A minibinder against S-adenosylmethionine tRNA ribosyltransferase

The surface that the binder covered on S-adenosylmethionine tRNA ribosyltransferase, from Rhodobacterales, was made up of helices, loops and part of a strand. It was rich in arginine, with small polar side chains and exposed nonpolar groups lying among the charges. The binder, a 71-residue miniprotein, met it through its first and second helices and the loop between them.

Target sequence: MDGLTDARIAAVIRTLADQRAGRSFCPSEAARALTDDWRPVMPDVRRVAAGLADIKATQKGQEVDPLTARGPIRLARR

Starting binder sequence: QSQATRDMIDIVEEQARKYSLKEEVDSLMSAAEYLAYEYPEAEGEMARVLRILREAKAKGESWDELLAKIQ

The two are predicted to dock like this:
Amino acid sequence: MDGLTDARIAAVIRTLADQRAGRSFCPSEAARALTDDWRPVMPDVRRVAAGLADIKATQKGQEVDPLTARGPIRLARR
Amino acid sequence: QSQATRDMIDIVEEQARKYSLKEEVDSLMSAAEYLAYEYPEAEGEMARVLRILREAKAKGESWDELLAKIQ
Repeated sequence: MDGLTDARIAAVIRTLADQRAGRSFCPSEAARALTDDWRPVMPDVRRVAAGLADIKATQKGQEVDPLTARGPIRLARR
Repeated sequence: QSQATRDMIDIVEEQARKYSLKEEVDSLMSAAEYLAYEYPEAEGEMARVLRILREAKAKGESWDELLAKIQ
């Protein structure tokens, strides 16, 4: 976890959103791009995504708050 | 049926409305890996889902073929 900044996490999320051209992706894709031991980074990915106005989170096709939604979410460019 | 499998089916149905399976299969495999982490008791179910997804990728299967195997 050390050495990862919110800015770097945000940059990876946005890069993936661009690469996906509007399609949704799992937050784990961002975590895996950041580090090999990605599973512990997942809460930070969700938290940072919640602060990005240009990124939406969905669950079962409905927009959700990534901080409070329970269970898996998808991220996408808004 | 476990919560992880229900969550996986929900994701598959969401993606199937908009995109082809070929476009989405790698992202779906990443989702299954995450569900195995989030629901450790479902690790075996998600390993099965991953095998189904790898087969679907290799064979170019349709969404309906994928869902029939997962459900």

All structures and effects on binding described here were predicted by computation, and none was measured in a laboratory. Each trial made one mutation in the running best, which at first was the starting design.

In trial 1, E33L was predicted to improve binding. The glutamate, on the binder's second helix, had formed a salt bridge with target R32, whereas leucine lay against both R32 and W38. Binder S30 also gained a hydrogen bond to R32, and binder Y34 reached target I73. Covering the tryptophan ring and the arginine's hydrocarbon stem probably repaid the loss of an exposed charge pair. The mutation was carried forward.

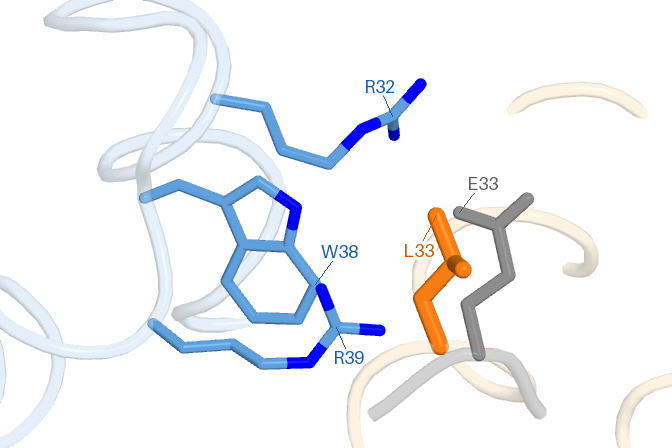
E33L is shown with target R32, W38 and R39, the old side chain in gray, the new one in orange and the target residues in blue. Here and below, any dashes link polar atoms that lie close in one sampled model; only those that persist from model to model count as bonds in the text.

Trial 2 placed E38Q in the binder, giving what was likely a far poorer binder than the running best. E38, on the second helix, had paired with target R46 and rested against G71 and P72. With glutamine, the complex could not be modelled reliably. Since glutamine is similar in size but neutral, the missing charge was the probable cause.

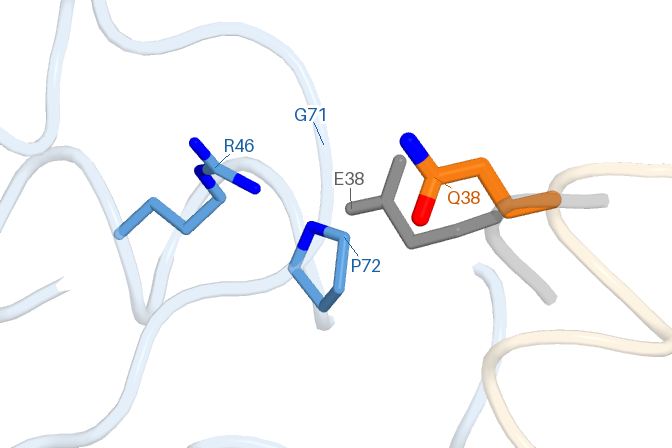
E38Q is shown with target R46, G71 and P72.

For I11T, in trial 3, the computed result was weaker binding to the target. Isoleucine on the first helix had leaned on target R74, which the shorter, more polar threonine scarcely reached. Binder Y34 also lost its hydrogen bond to the backbone of target I73, suggesting that the larger side chain helped to seat the binder as a whole.

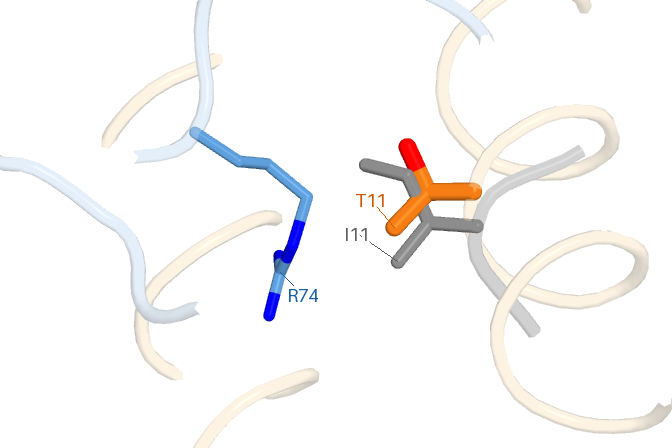
I11T is shown beside target R74.

Predicted binding after E24M, in trial 4, was far worse than that of the running best. E24, early in the second helix, had formed salt bridges with target R20 and R23. The variant had no dependable placement on the target, presumably because methionine offered nothing to balance these neighboring positive charges.

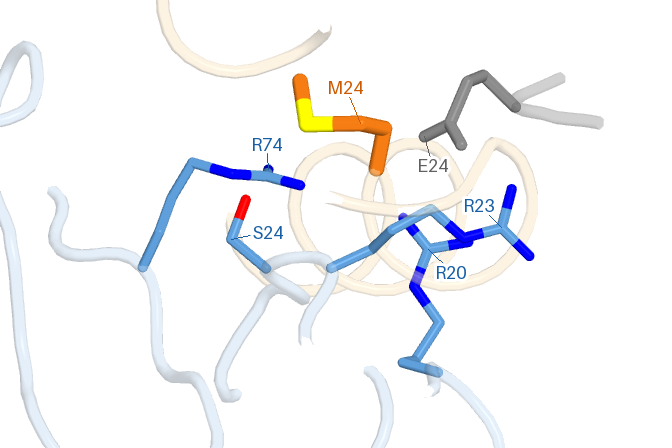
E24M is laid onto the earlier design's pose, with target R20, R23, S24 and R74.

The A31G variant of trial 5 showed reduced binding in the prediction. A31, in the middle of the second helix, had only grazed target C26 and R74, yet without its methyl group the binder's position became uncertain. Glycine makes a backbone more flexible, so the cost may have come from a less stable helix.

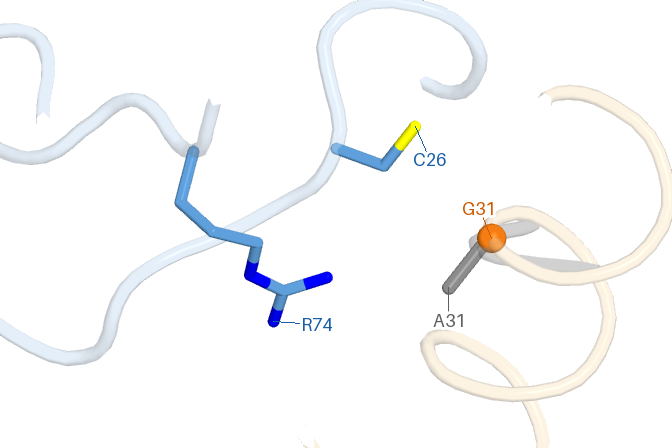
A31G is shown with target C26 and R74.

In trial 6, L33W was predicted to weaken binding greatly. Leucine had fitted against target R32 and W38, but no trustworthy arrangement emerged for tryptophan. The benefit of a nonpolar residue here seemed to have a size limit, which the broad, rigid indole ring exceeded.

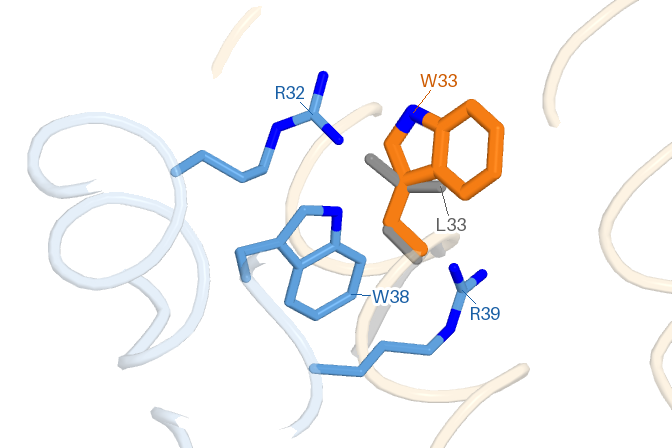
L33W is shown with target R32, W38 and R39.

Trial 7 introduced Y19W, and the result was expected to be a poorer binder than the running best. From the loop between the helices, either ring lay against target R23, but with tryptophan the salt bridge from binder E24 to target R20 disappeared. The larger ring may have kept its own contact while disturbing a nearby one.

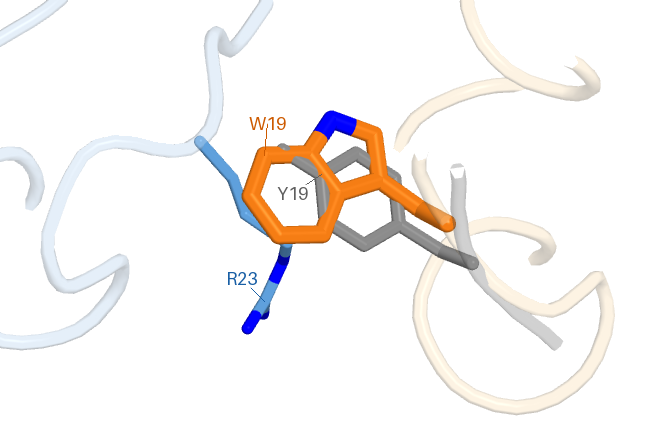
Y19W is shown beside target R23.

The computation for Y34A, in trial 8, gave weaker binding to the target. This tyrosine on the second helix had touched target C26, P27, M42, P72 and I73, and had hydrogen-bonded to R46 and the backbone of I73. The alanine variant could not be placed with certainty, probably because a methyl group gave up those interactions and supplied nothing in return.

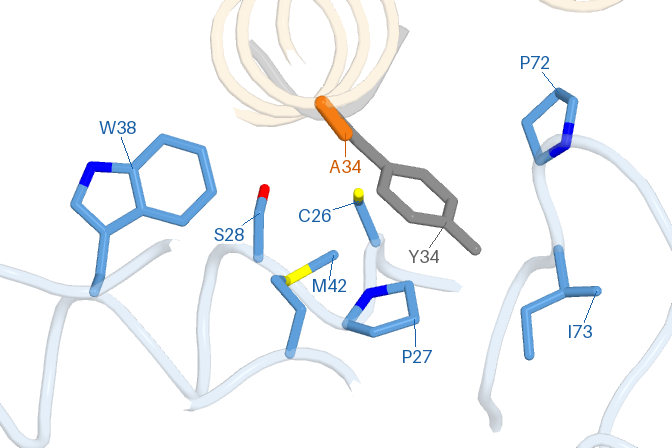
Y34A is shown with target C26, P27, S28, W38, M42, P72 and I73.

Modelled binding after A31R, in trial 9, was far worse than that of the running best. The alanine's light contact with target C26 and R74 gave way to an ill-defined complex. Arginine probably needed more room than the site allowed, and it would also have brought a positive charge close to R74.

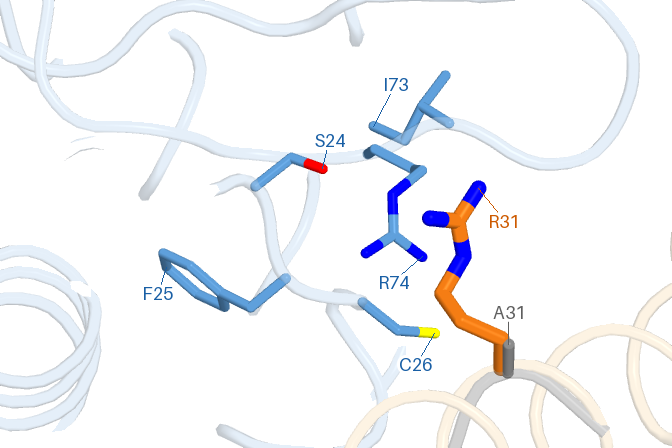
A31R is laid onto the earlier design's pose, with target S24, F25, C26, I73 and R74.

The Y34D variant of trial 10 showed improved predicted binding. Aspartate kept the contact with target C26 but gave up the rest of the tyrosine's broad footprint. It settled instead against target S28, hydrogen-bonding to both its side chain and its backbone, while binder E23 came to rest on target R23. A short carboxylate is well suited to accepting such bonds, and its charge may also have suited this basic surface, which would explain why it succeeded where alanine had not. Y34D joined E33L in the running best.

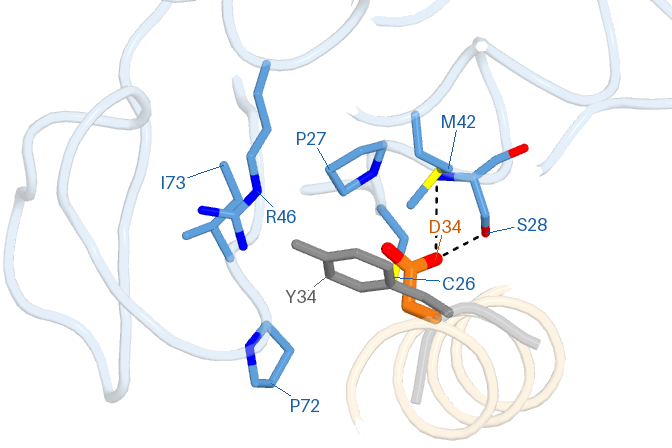
Y34D is shown with target C26, P27, S28, M42, R46, P72 and I73.

In trial 11, E38Q, now made alongside D34, was predicted to weaken binding. Glutamine still touched target G71, but the salt bridge to R46 was gone, and binder Y39 lost contact with target P72. The penalty was smaller than in trial 2, although it again pointed to a need for negative charge.

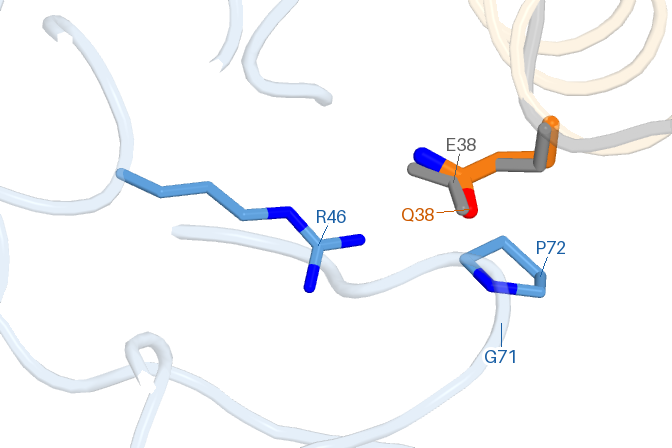
E38Q is shown with target R46, G71 and P72.

Trial 12 put E38R in the binder, which was then expected to bind far more poorly than the running best. Glutamate had paired with target R46 beside G71, whereas the arginine variant found no convincing fit. Reversing the charge probably turned attraction into repulsion, consistent with a greater loss than glutamine had caused in the same design.

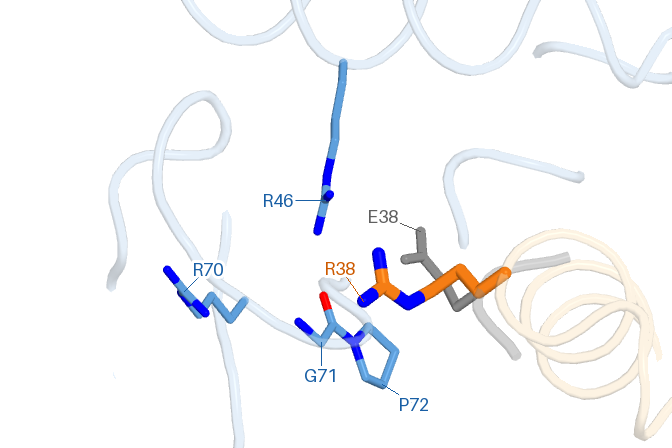
E38R is shown with target R46, R70, G71 and P72.

For S30R, in trial 13, much weaker binding was computed. S30, on the second helix, had sat against target E29, with a backbone hydrogen bond to S28 and a hydrogen bond to R32. The variant's contacts could not be assigned reliably, but a long cationic side chain may have crowded this close approach and repelled R32.

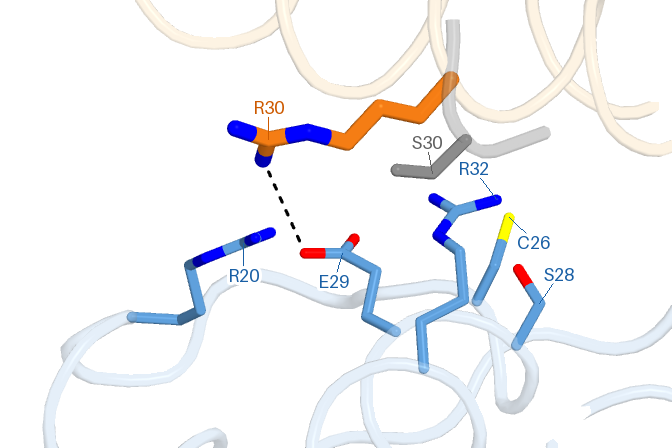
S30R is shown with target R20, C26, S28, E29 and R32.

Predicted binding after D34M, in trial 14, was far worse than that of the running best. Methionine could not reproduce the aspartate's hydrogen bonds to target S28, and the binding geometry was left unresolved. Aspartate and tyrosine had both made polar contacts from this position, so the results with alanine and methionine suggested that nonpolar character alone was insufficient.

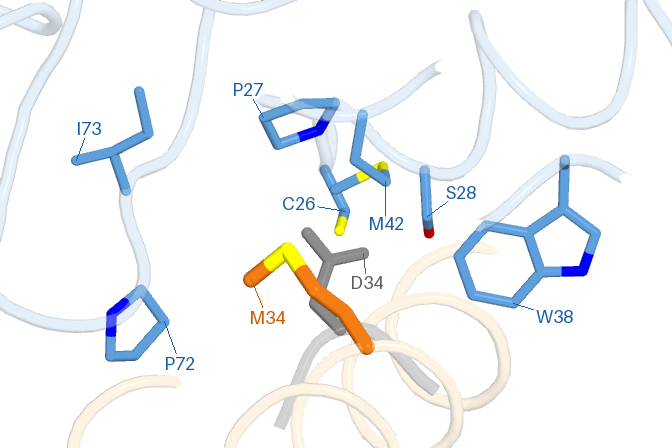
D34M is shown with target C26, P27, S28, W38, M42, P72 and I73.

The A31G variant, made in trial 15 from the design carrying D34, showed reduced binding in the model. This time the binder could be placed, and glycine retained a faint contact with target C26 while losing the one with R74. The repeated loss supported a role for the methyl group, either in filling a small space or in steadying the helix.

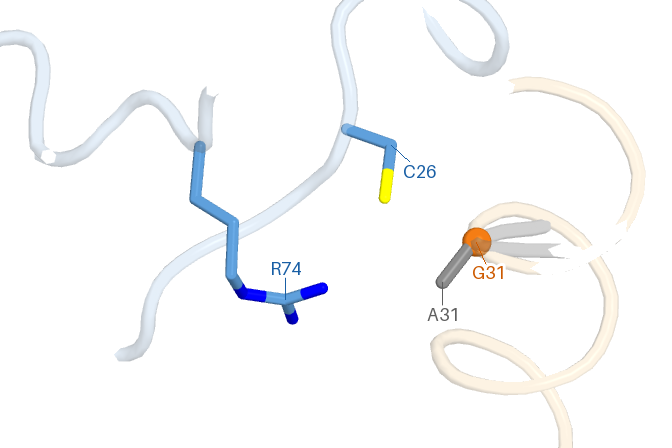
A31G is shown with target C26 and R74.

In trial 16, E23W was predicted to weaken binding sharply. Binder E23, near the start of the second helix, had both lain against target R23 and formed a salt bridge with it. Tryptophan preserved only the packing, and binder E24 lost its salt bridge to target R20. As with Y19W, a bulky ring seemed to upset the charge pairing around these arginines.

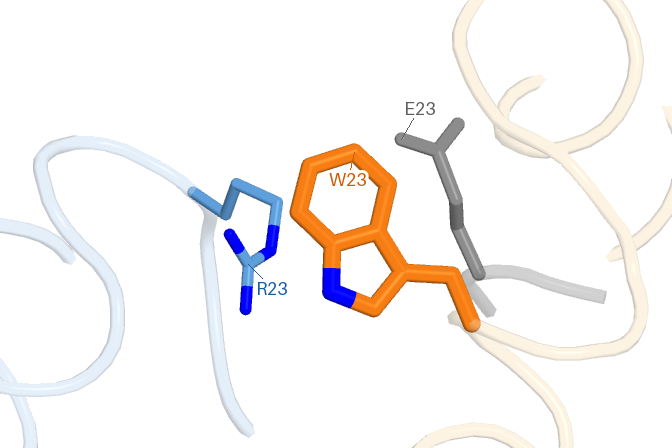
E23W is shown beside target R23.

Trial 17 introduced S30Q, giving a predicted binder far poorer than the running best. Serine's contacts with target S28, E29 and R32 were replaced by no well-defined interface. Because glutamine is neutral, repulsion could not account for both unfavorable substitutions at this position, and excess size was the simpler shared explanation.

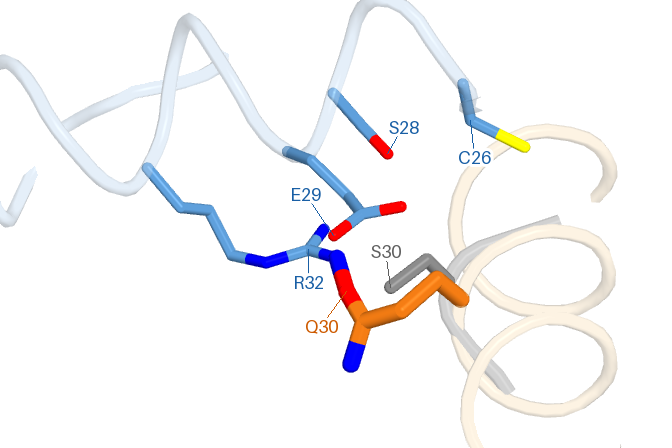
S30Q is shown with target C26, S28, E29 and R32.

The computation for L35V, in trial 18, gave much tighter binding to the target. Like leucine, valine on the second helix rested on target P72. Binder I11 now reached P72 as well, while binder E23 no longer packed against target R23. The shorter side chain may have let the helices close more snugly around the proline, although these modest changes did not fully explain so large a gain. The mutation was carried forward.

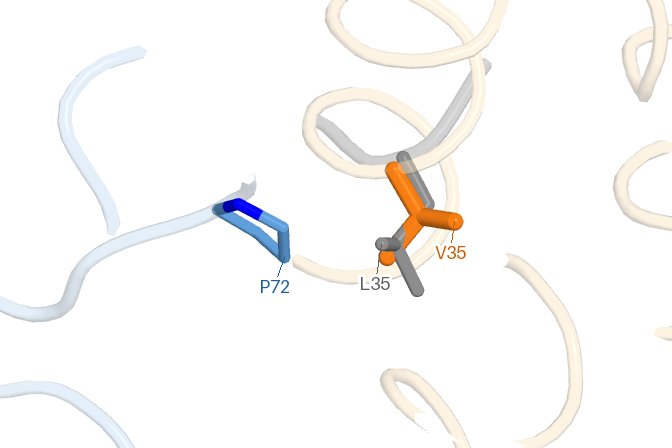
L35V is shown beside target P72.

Modelled binding after Y19D, in trial 19, was far worse than that of the running best. The tyrosine in the binder's loop had covered target R23, but aspartate made no lasting contact with the target, and a new hydrogen bond from binder Q15 to target S24 did not compensate. Despite its complementary charge, aspartate probably lacked the reach and flat face that let a ring lie along the arginine.

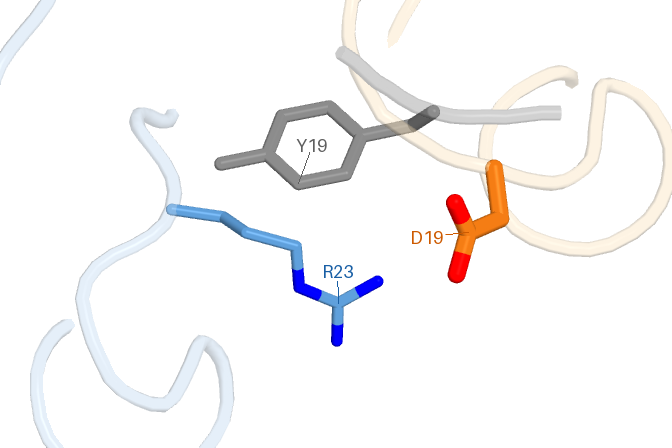
Y19D is shown beside target R23.

The best design overall carried E33L, Y34D and L35V. It was predicted to bind far better than the starting design, and its interface was modelled with confidence.

Final binder sequence: QSQATRDMIDIVEEQARKYSLKEEVDSLMSAALDVAYEYPEAEGEMARVLRILREAKAKGESWDELLAKIQ

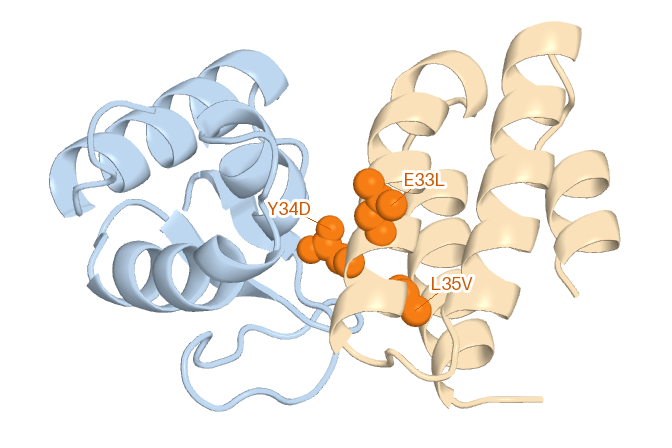
The whole final complex is shown with the target in pale blue, the binder in pale orange and the side chains that differ from the start as orange spheres.

The predictions favored a binder whose second helix carried most of the interface, with acidic residues toward both ends: E23 and E24 by target R20 and R23, and E38 opposite target R46. Between them, they favored small side chains at binder positions 30 and 31, serine and alanine respectively, a medium-sized nonpolar leucine at 33 against target R32 and W38, and an aspartate at 34 to hydrogen-bond with target S28. A compact valine at 35 suited target P72, supported by binder I11 against P72 and R74, while tyrosine at 19 suited target R23. Binder D7, D10, S27 and Y37 also contacted the target in the final model, but their preferences were not tested.

The predictions disfavored removing or reversing the negative charges facing the arginines, enlarging binder positions 30 and 31, and placing tryptophan at 19, 23 or 33. They also went against glycine at 31, threonine at 11, and alanine or methionine at 34. Even on this basic surface, an added aspartate was favored at 34, where it had hydrogen-bonding partners, and disfavored at 19, where it displaced a useful ring and found none.